Mutating a nanobody against a bacterial MpsC domain protein

The target is a bacterial Na+-translocating membrane potential-generating system MpsC domain-containing protein.

Target sequence: MSKKTKGQIEAEISELIMKFEKEYIGRGPQNIKTYIIEDNILIKEKGVLTLAEQQLAKEETGVKLIKELRVKLIENSREILSTLIKDITSLDVLAVHSDISTENGERIIVFSLEENLERKIMSK

Starting nanobody, numbered sequentially along the chain: QLQLVESGGGLVQAGGSMRLSCAASRNIIFLGVGWHRQAPGKQRELVAKILGKRTYYADSVKGRFTISRDNTKNTVYLQMNSLKVEDTAVYYCAALDPVLGEYYWGQGTQVTVSS

Backbone model:
Amino acid sequence: MSKKTKGQIEAEISELIMKFEKEYIGRGPQNIKTYIIEDNILIKEKGVLTLAEQQLAKEETGVKLIKELRVKLIENSREILSTLIKDITSLDVLAVHSDISTENGERIIVFSLEENLERKIMSK
Amino acid sequence: QLQLVESGGGLVQAGGSMRLSCAASRNIIFLGVGWHRQAPGKQRELVAKILGKRTYYADSVKGRFTISRDNTKNTVYLQMNSLKVEDTAVYYCAALDPVLGEYYWGQGTQVTVSS
């Protein structure tokens, strides 16, 4: 068993999500931070809106379109993201949650895991 | 848009080994990548595929062929051991982008196994 620290695993997940953003949005967030908290992986992203999205976000209908697009992308990607999270953590992903704030250009993604990853890392 | 380029094919004697490479024009982390083959007069068949760390092999090659990937080189490999004349075919690299639902195919590389 590798002796990866909590921080190393968090960094690996951040890199995965950064590559996902670059591949499917065309750019990465300005800042990304991953937190392993009990049986959850919380990813917080800043600076996620493209210039086009910033223009769309000036109106309510644009905000709705942005949220729908970003949620749909995560939903279409649930299986592959869960597979890759399992490759990193050795734990099954039970659920994926996400939301984007167009007010400050932030996104939160949460992977709910089958058991307490934080404790698993400490017991190794 | 994704380009896949196969290499490593050629002529090999039965019982020999050969490694095929499939180089992708962009990162393959989020892709299911596989090898298919088509022998003369036969239908194209799936040989092996990889998605993340998960692999699949056709029964006819199980135990002889190994699929692997190097994400830093955007490359997928097919290691073929204990080759048989029946393995003679054009081998195609194929990728599925499950996020976009798109399939991509390489041009193929000839593998000829002589007795």

All structures and binding effects here are computed rather than measured, and may be mistaken.

1. Should D97I+P98W be adopted, the target is predicted to be held far more weakly than by the starting nanobody. In the binder's CDR3, D97 hydrogen-bonds to target Y24 and P98 rests against target I80. The variant cannot be placed reliably, so the lost hydrogen-bonding group and added bulk are only suspects.

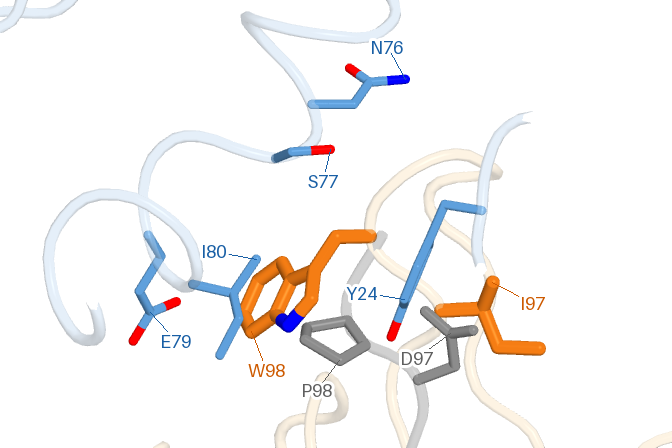
D97I+P98W near target Y24 and I80, with old side chains gray, new ones orange and target residues blue. In every panel, a dashed line is a polar contact in that particular model; the text goes by what most predictions agree on, which may be fewer bonds.

2. The F30K+L51H variant's predicted affinity sinks far below that of the current lead, still the starting nanobody. Binder F30 nestles among target L16, K19, F20, Y24, I80 and L84, while binder L51 covers target I80 and T83. No convincing binding mode emerges, plausibly because this greasy patch suits polar replacements poorly.

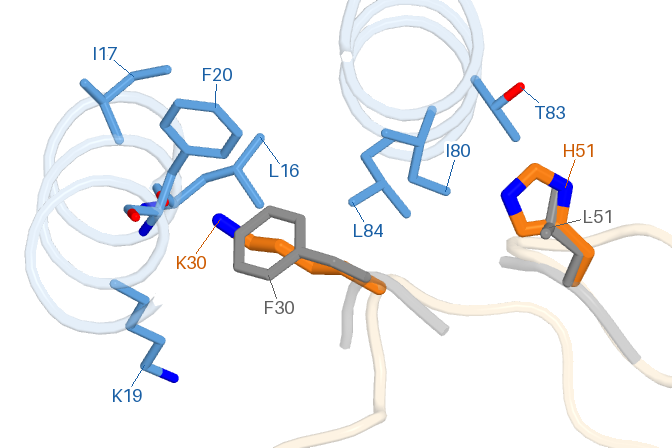
F30K+L51H overlaid on the earlier pose, near target L16, F20, I80 and T83.

3. For K53R, computed affinity stays about level, and the mutation is not kept. Either CDR2 residue packs against target D87 and forms the same hydrogen bonds with it. Arginine adds only proximity to the similarly charged target K4.

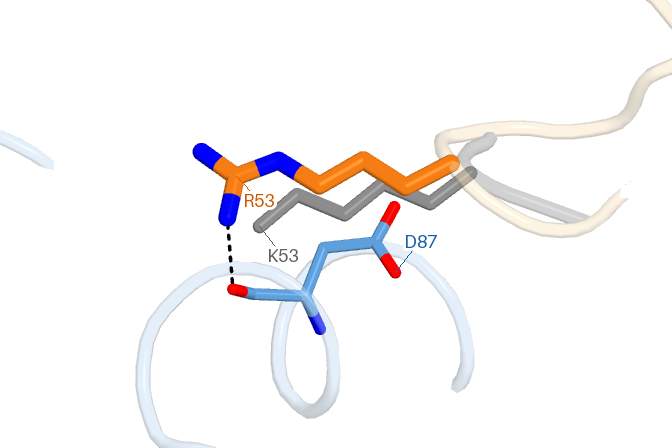
K53R beside target D87.

4. The modelled effect of L31D+V99T on binding is severely detrimental. Binder L31 only grazes target Y24, whereas binder V99 lies against target Y24 and S77. Both mutations add polarity near that aromatic ring, but without a trustworthy pose the cause stays open.

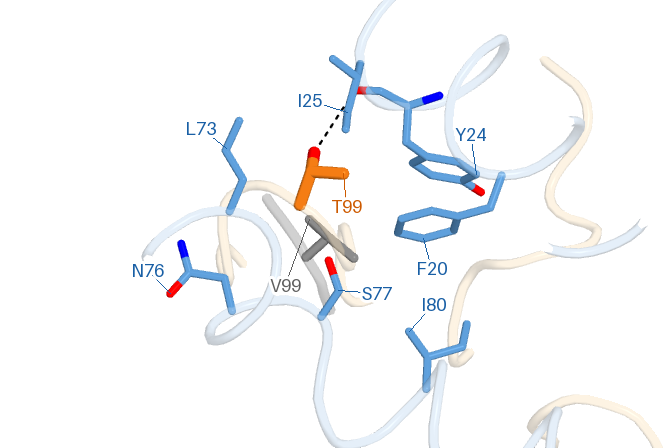
V99T among target F20, Y24, S77 and I80.

5. Binding after N27R+R54D is predicted to be weaker. Binder position 27 trades a hydrogen bond with target E23 for a salt bridge. However, position 54 leaves target T83 and puts a negative charge near target D87, and binder I29 loses target K19. These costs may outweigh the new ion pair.

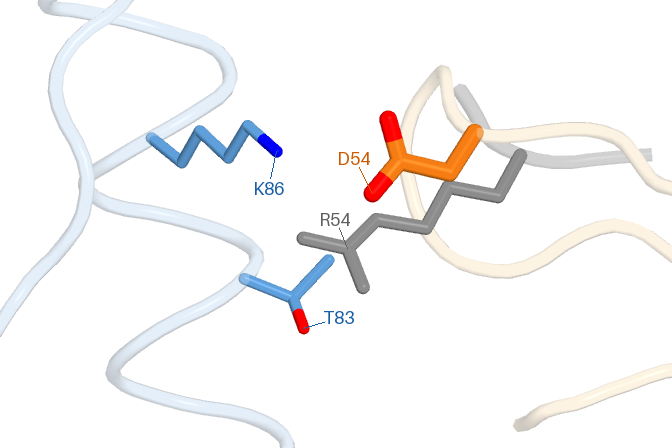
R54D near target T83 and K86.

6. Carrying P98M, the nanobody is expected to bind more strongly, and it becomes the current lead. Both proline and methionine touch target I80, so the contacts offer no clear explanation. A longer, more adaptable side chain or a freer backbone might help.

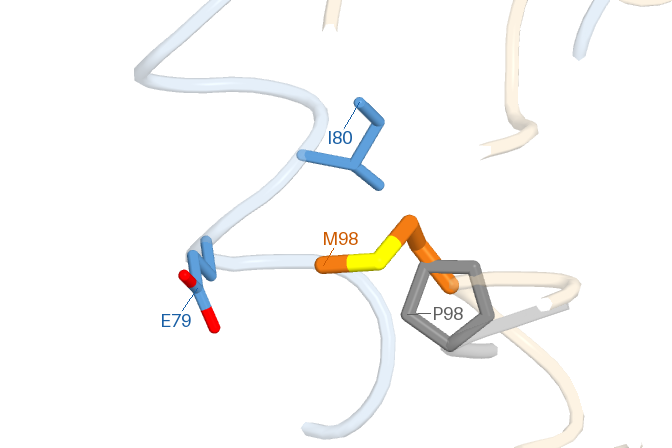
P98M beside target E79 and I80.

7. With I29F+V99P adopted, the target is predicted to be held more tightly, and both mutations carry forward. Binder F29 reaches beyond target K19 to L16 and L84. Binder P99 keeps target Y24, exchanges F20 for S77 and I80, and gains a backbone hydrogen bond to N76. Broader packing seems to outweigh hydrogen bonds lost at binder N27 and K53, though this pair cannot apportion the credit.

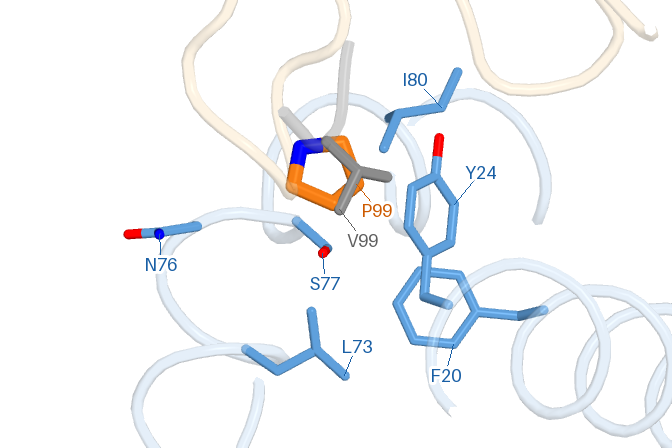
V99P among target Y24, N76, S77 and I80.

8. The F30K+M98R variant's computed affinity drops far below the current lead's, and its placement is uncertain. Binder M98 now lies against target E79, a plausible partner for arginine, but lysine again removes the ring of binder F30 from the hydrophobic patch. That loss is the likely culprit, although F30K is not tested alone.

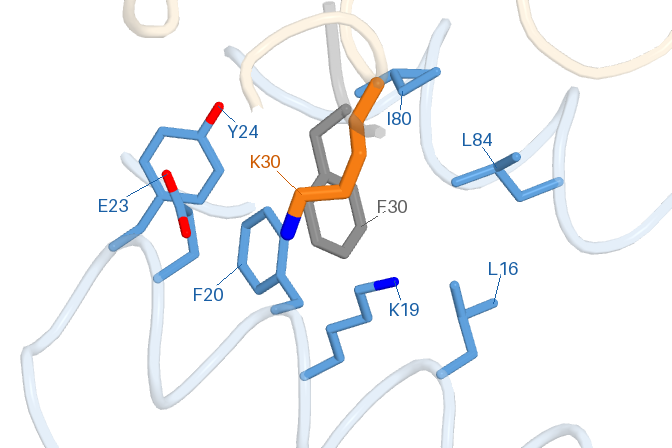
F30K overlaid on the earlier pose, among target L16, F20, Y24, I80 and L84.

9. For G52R+D97Y, predicted affinity falls steeply. Where glycine hardly made contact, binder R52 meets target I80, T83 and L84 and forms a salt bridge with D87. Binder Y97 hydrogen-bonds to the backbone of target Y24. Meanwhile, binder R26, F29 and L51 lose target E23, L84 and T83 respectively, suggesting that the extra bulk displaces established contacts.

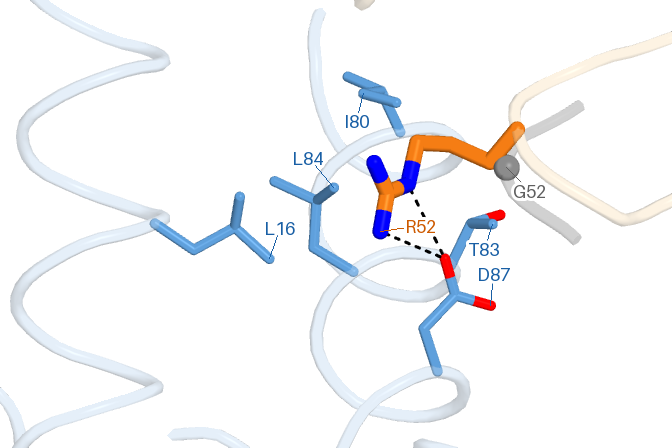
G52R against target I80, T83, L84 and D87.

10. The computed effect of Y56D+L96E on binding is favorable, making this the current lead. Neither binder position touches the target consistently, before or after. The contacts do not explain the gain; altered overall charge or loop conformation is only a guess.

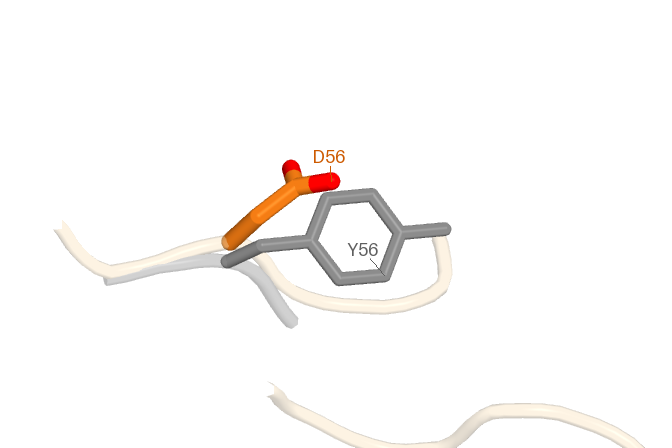
Y56D, with no target residue close enough to draw.

11. Binding after K53W is predicted to be much weaker. Tryptophan leans on target K86 and D87, but the backbone hydrogen bond to D87 disappears, along with a positive charge near that acid. Extra surface apparently compensates poorly at this polar spot.

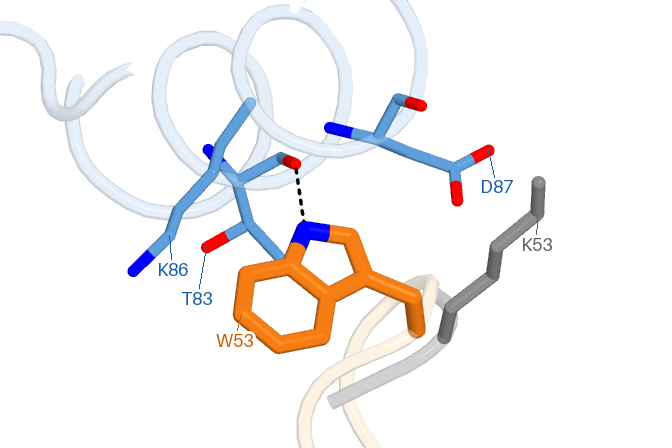
K53W near target T83, K86 and D87.

12. Carrying R54Q+P99N, the nanobody is expected to bind far more weakly than the current lead. Binder Q54 gains a hydrogen bond to target D87, and binder N99 adds others to target L73 and S77. Yet the proline's packing on target F20 and I80 goes, and binder L100 loses target Y24. Polar bonds look like poor substitutes for that nonpolar fit.

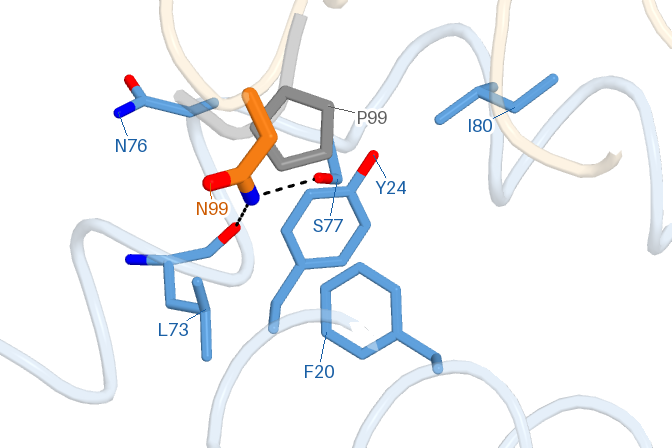
P99N among target F20, L73, S77 and I80.

13. Should F29E+M98L be adopted, the modelled grip on the target loosens. Binder E29 forms a salt bridge with target K19 but gives up the ring's packing on L16 and L84. Binder L98 merely brushes target E79, where methionine sat snugly. Either loss could be responsible.

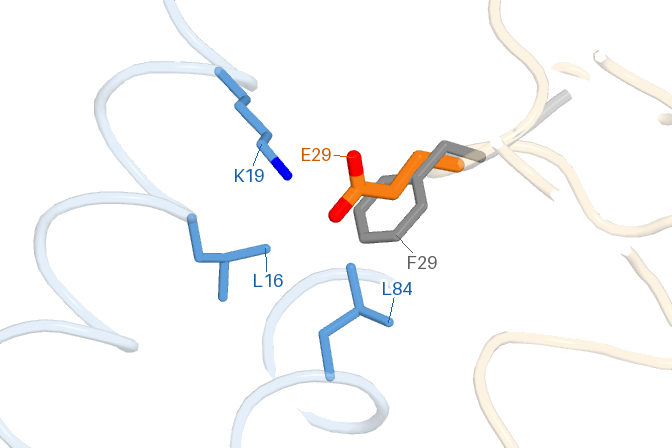
F29E near target L16, K19 and L84.

14. The P99V variant's predicted affinity sinks below the current lead's. This reversion isolates the proline's contribution. Valine retains target Y24, S77 and the backbone hydrogen bond to N76, but loses F20 and I80, although binder M98 picks up the latter. Proline's compact ring probably fits better and may also steady the loop.

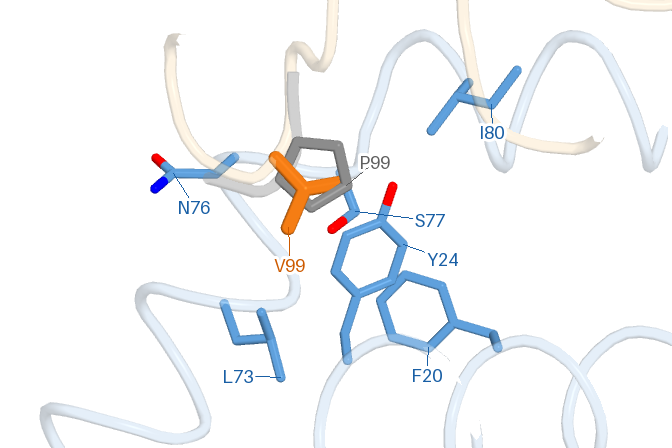
P99V among target F20, Y24, N76 and I80.

15. For K53N+P99L, computed affinity falls sharply. Binder N53 preserves the contacts with target D87 but lacks the charge. Binder L99 shifts toward target L73, losing F20, S77, I80 and the hydrogen bond to N76, while binder L100 comes off target Y24. The contacts point mainly to leucine's shape, though either mutation may contribute.

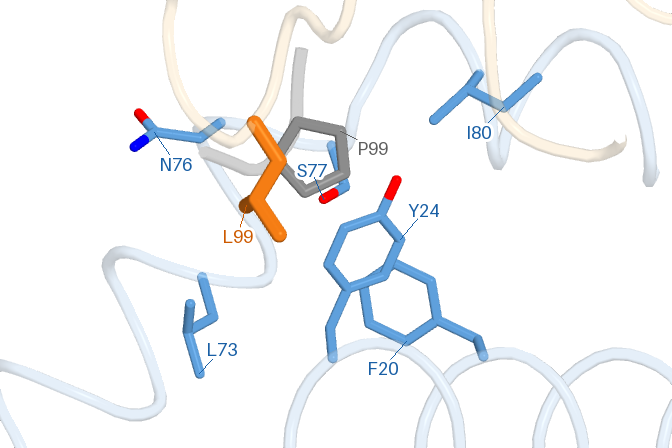
P99L among target Y24, L73, N76 and I80.

16. The predicted effect of L100I on binding is roughly neutral, so leucine stays. Both isomers rest against target Y24, suggesting that this contact is fairly indifferent to where the side chain branches.

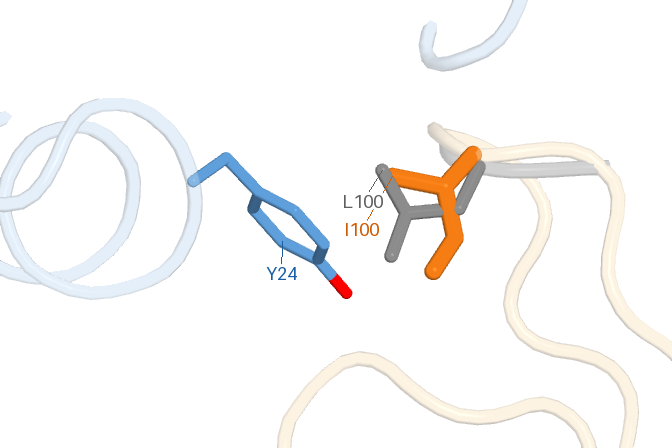
L100I beside target Y24.

17. Binding after M98T+P99S is modelled as weaker. The shorter binder T98 scarcely reaches target E79. Binder S99 keeps target Y24 and hydrogen-bonds to S77, but loses F20, I80 and the bond to N76. Smaller polar residues appear to leave this region underpacked.

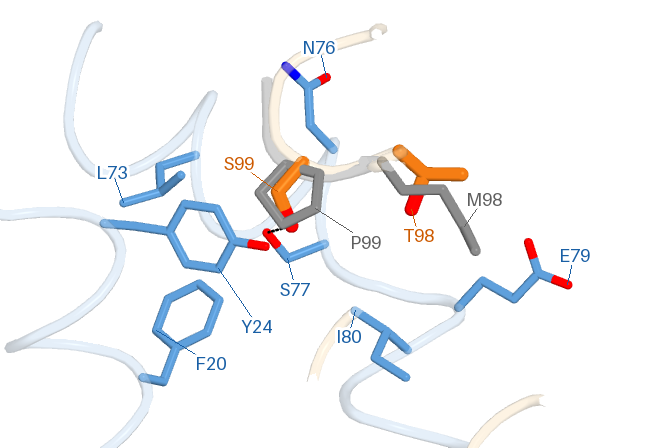
M98T+P99S near target Y24, S77, E79 and I80.

18. Carrying P99Y+L100E, the nanobody is predicted to be a far weaker binder than the current lead. Binder Y99 touches target F20, Y24, L73 and N76, but forfeits S77, I80 and the backbone hydrogen bond. Binder E100 nearly lets go of target Y24, and binder L51 loses target E79. Both bulk and charge may be at fault.

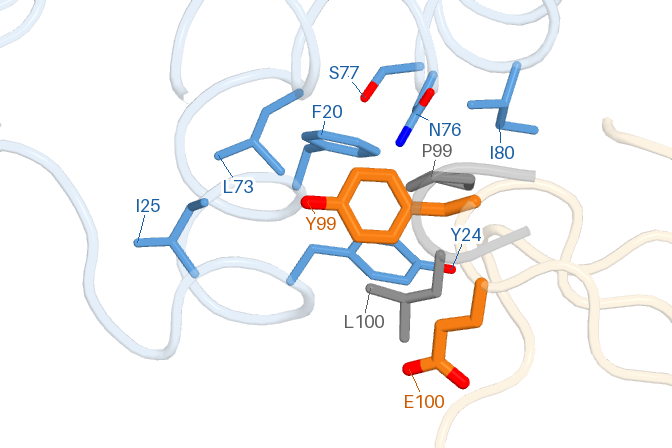
P99Y+L100E near target F20, Y24, L73 and N76.

The best design overall is variant 10, carrying I29F+Y56D+L96E+P98M+V99P. It has a confidently modelled interface and is predicted to bind far better than the starting nanobody.

Final sequence: QLQLVESGGGLVQAGGSMRLSCAASRNIFFLGVGWHRQAPGKQRELVAKILGKRTDYADSVKGRFTISRDNTKNTVYLQMNSLKVEDTAVYYCAAEDMPLGEYYWGQGTQVTVSS

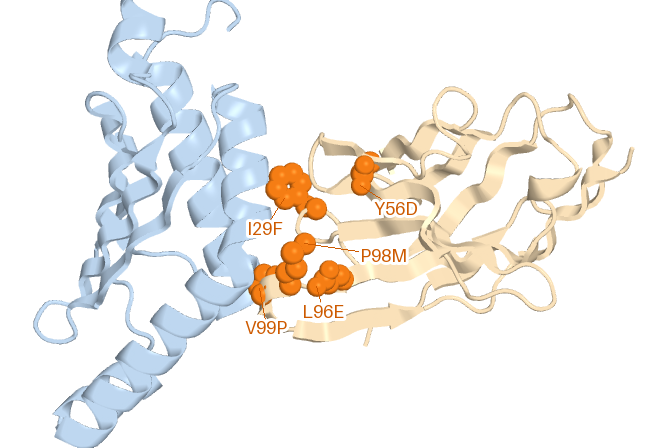
The final complex, with the target pale blue, the binder pale orange and the mutated side chains as orange spheres.

The predictions favor a binder that fits closely over the helical patch formed by target L16, F20, Y24, I80 and L84. On the binder, that means aromatic rings at 29 and 30, leucine at 51, methionine at 98, proline at 99, and leucine or isoleucine at 100. Single mutations support the choices at 98, 99 and 100, while the others rest on contacts and paired changes.

Around this core, the favored design pairs binder R26 with target E23, binder D97 with target Y24, and lysine or arginine at binder 53 with target D87. Acidic residues at binder 56 and 96 are favored as a pair, for unclear reasons. The predictions argue against polar or charged replacements in the core, tryptophan at 53, and bulk that unseats neighboring contacts. Variants that gain a salt bridge or hydrogen bond while surrendering established nonpolar packing repeatedly fare worse.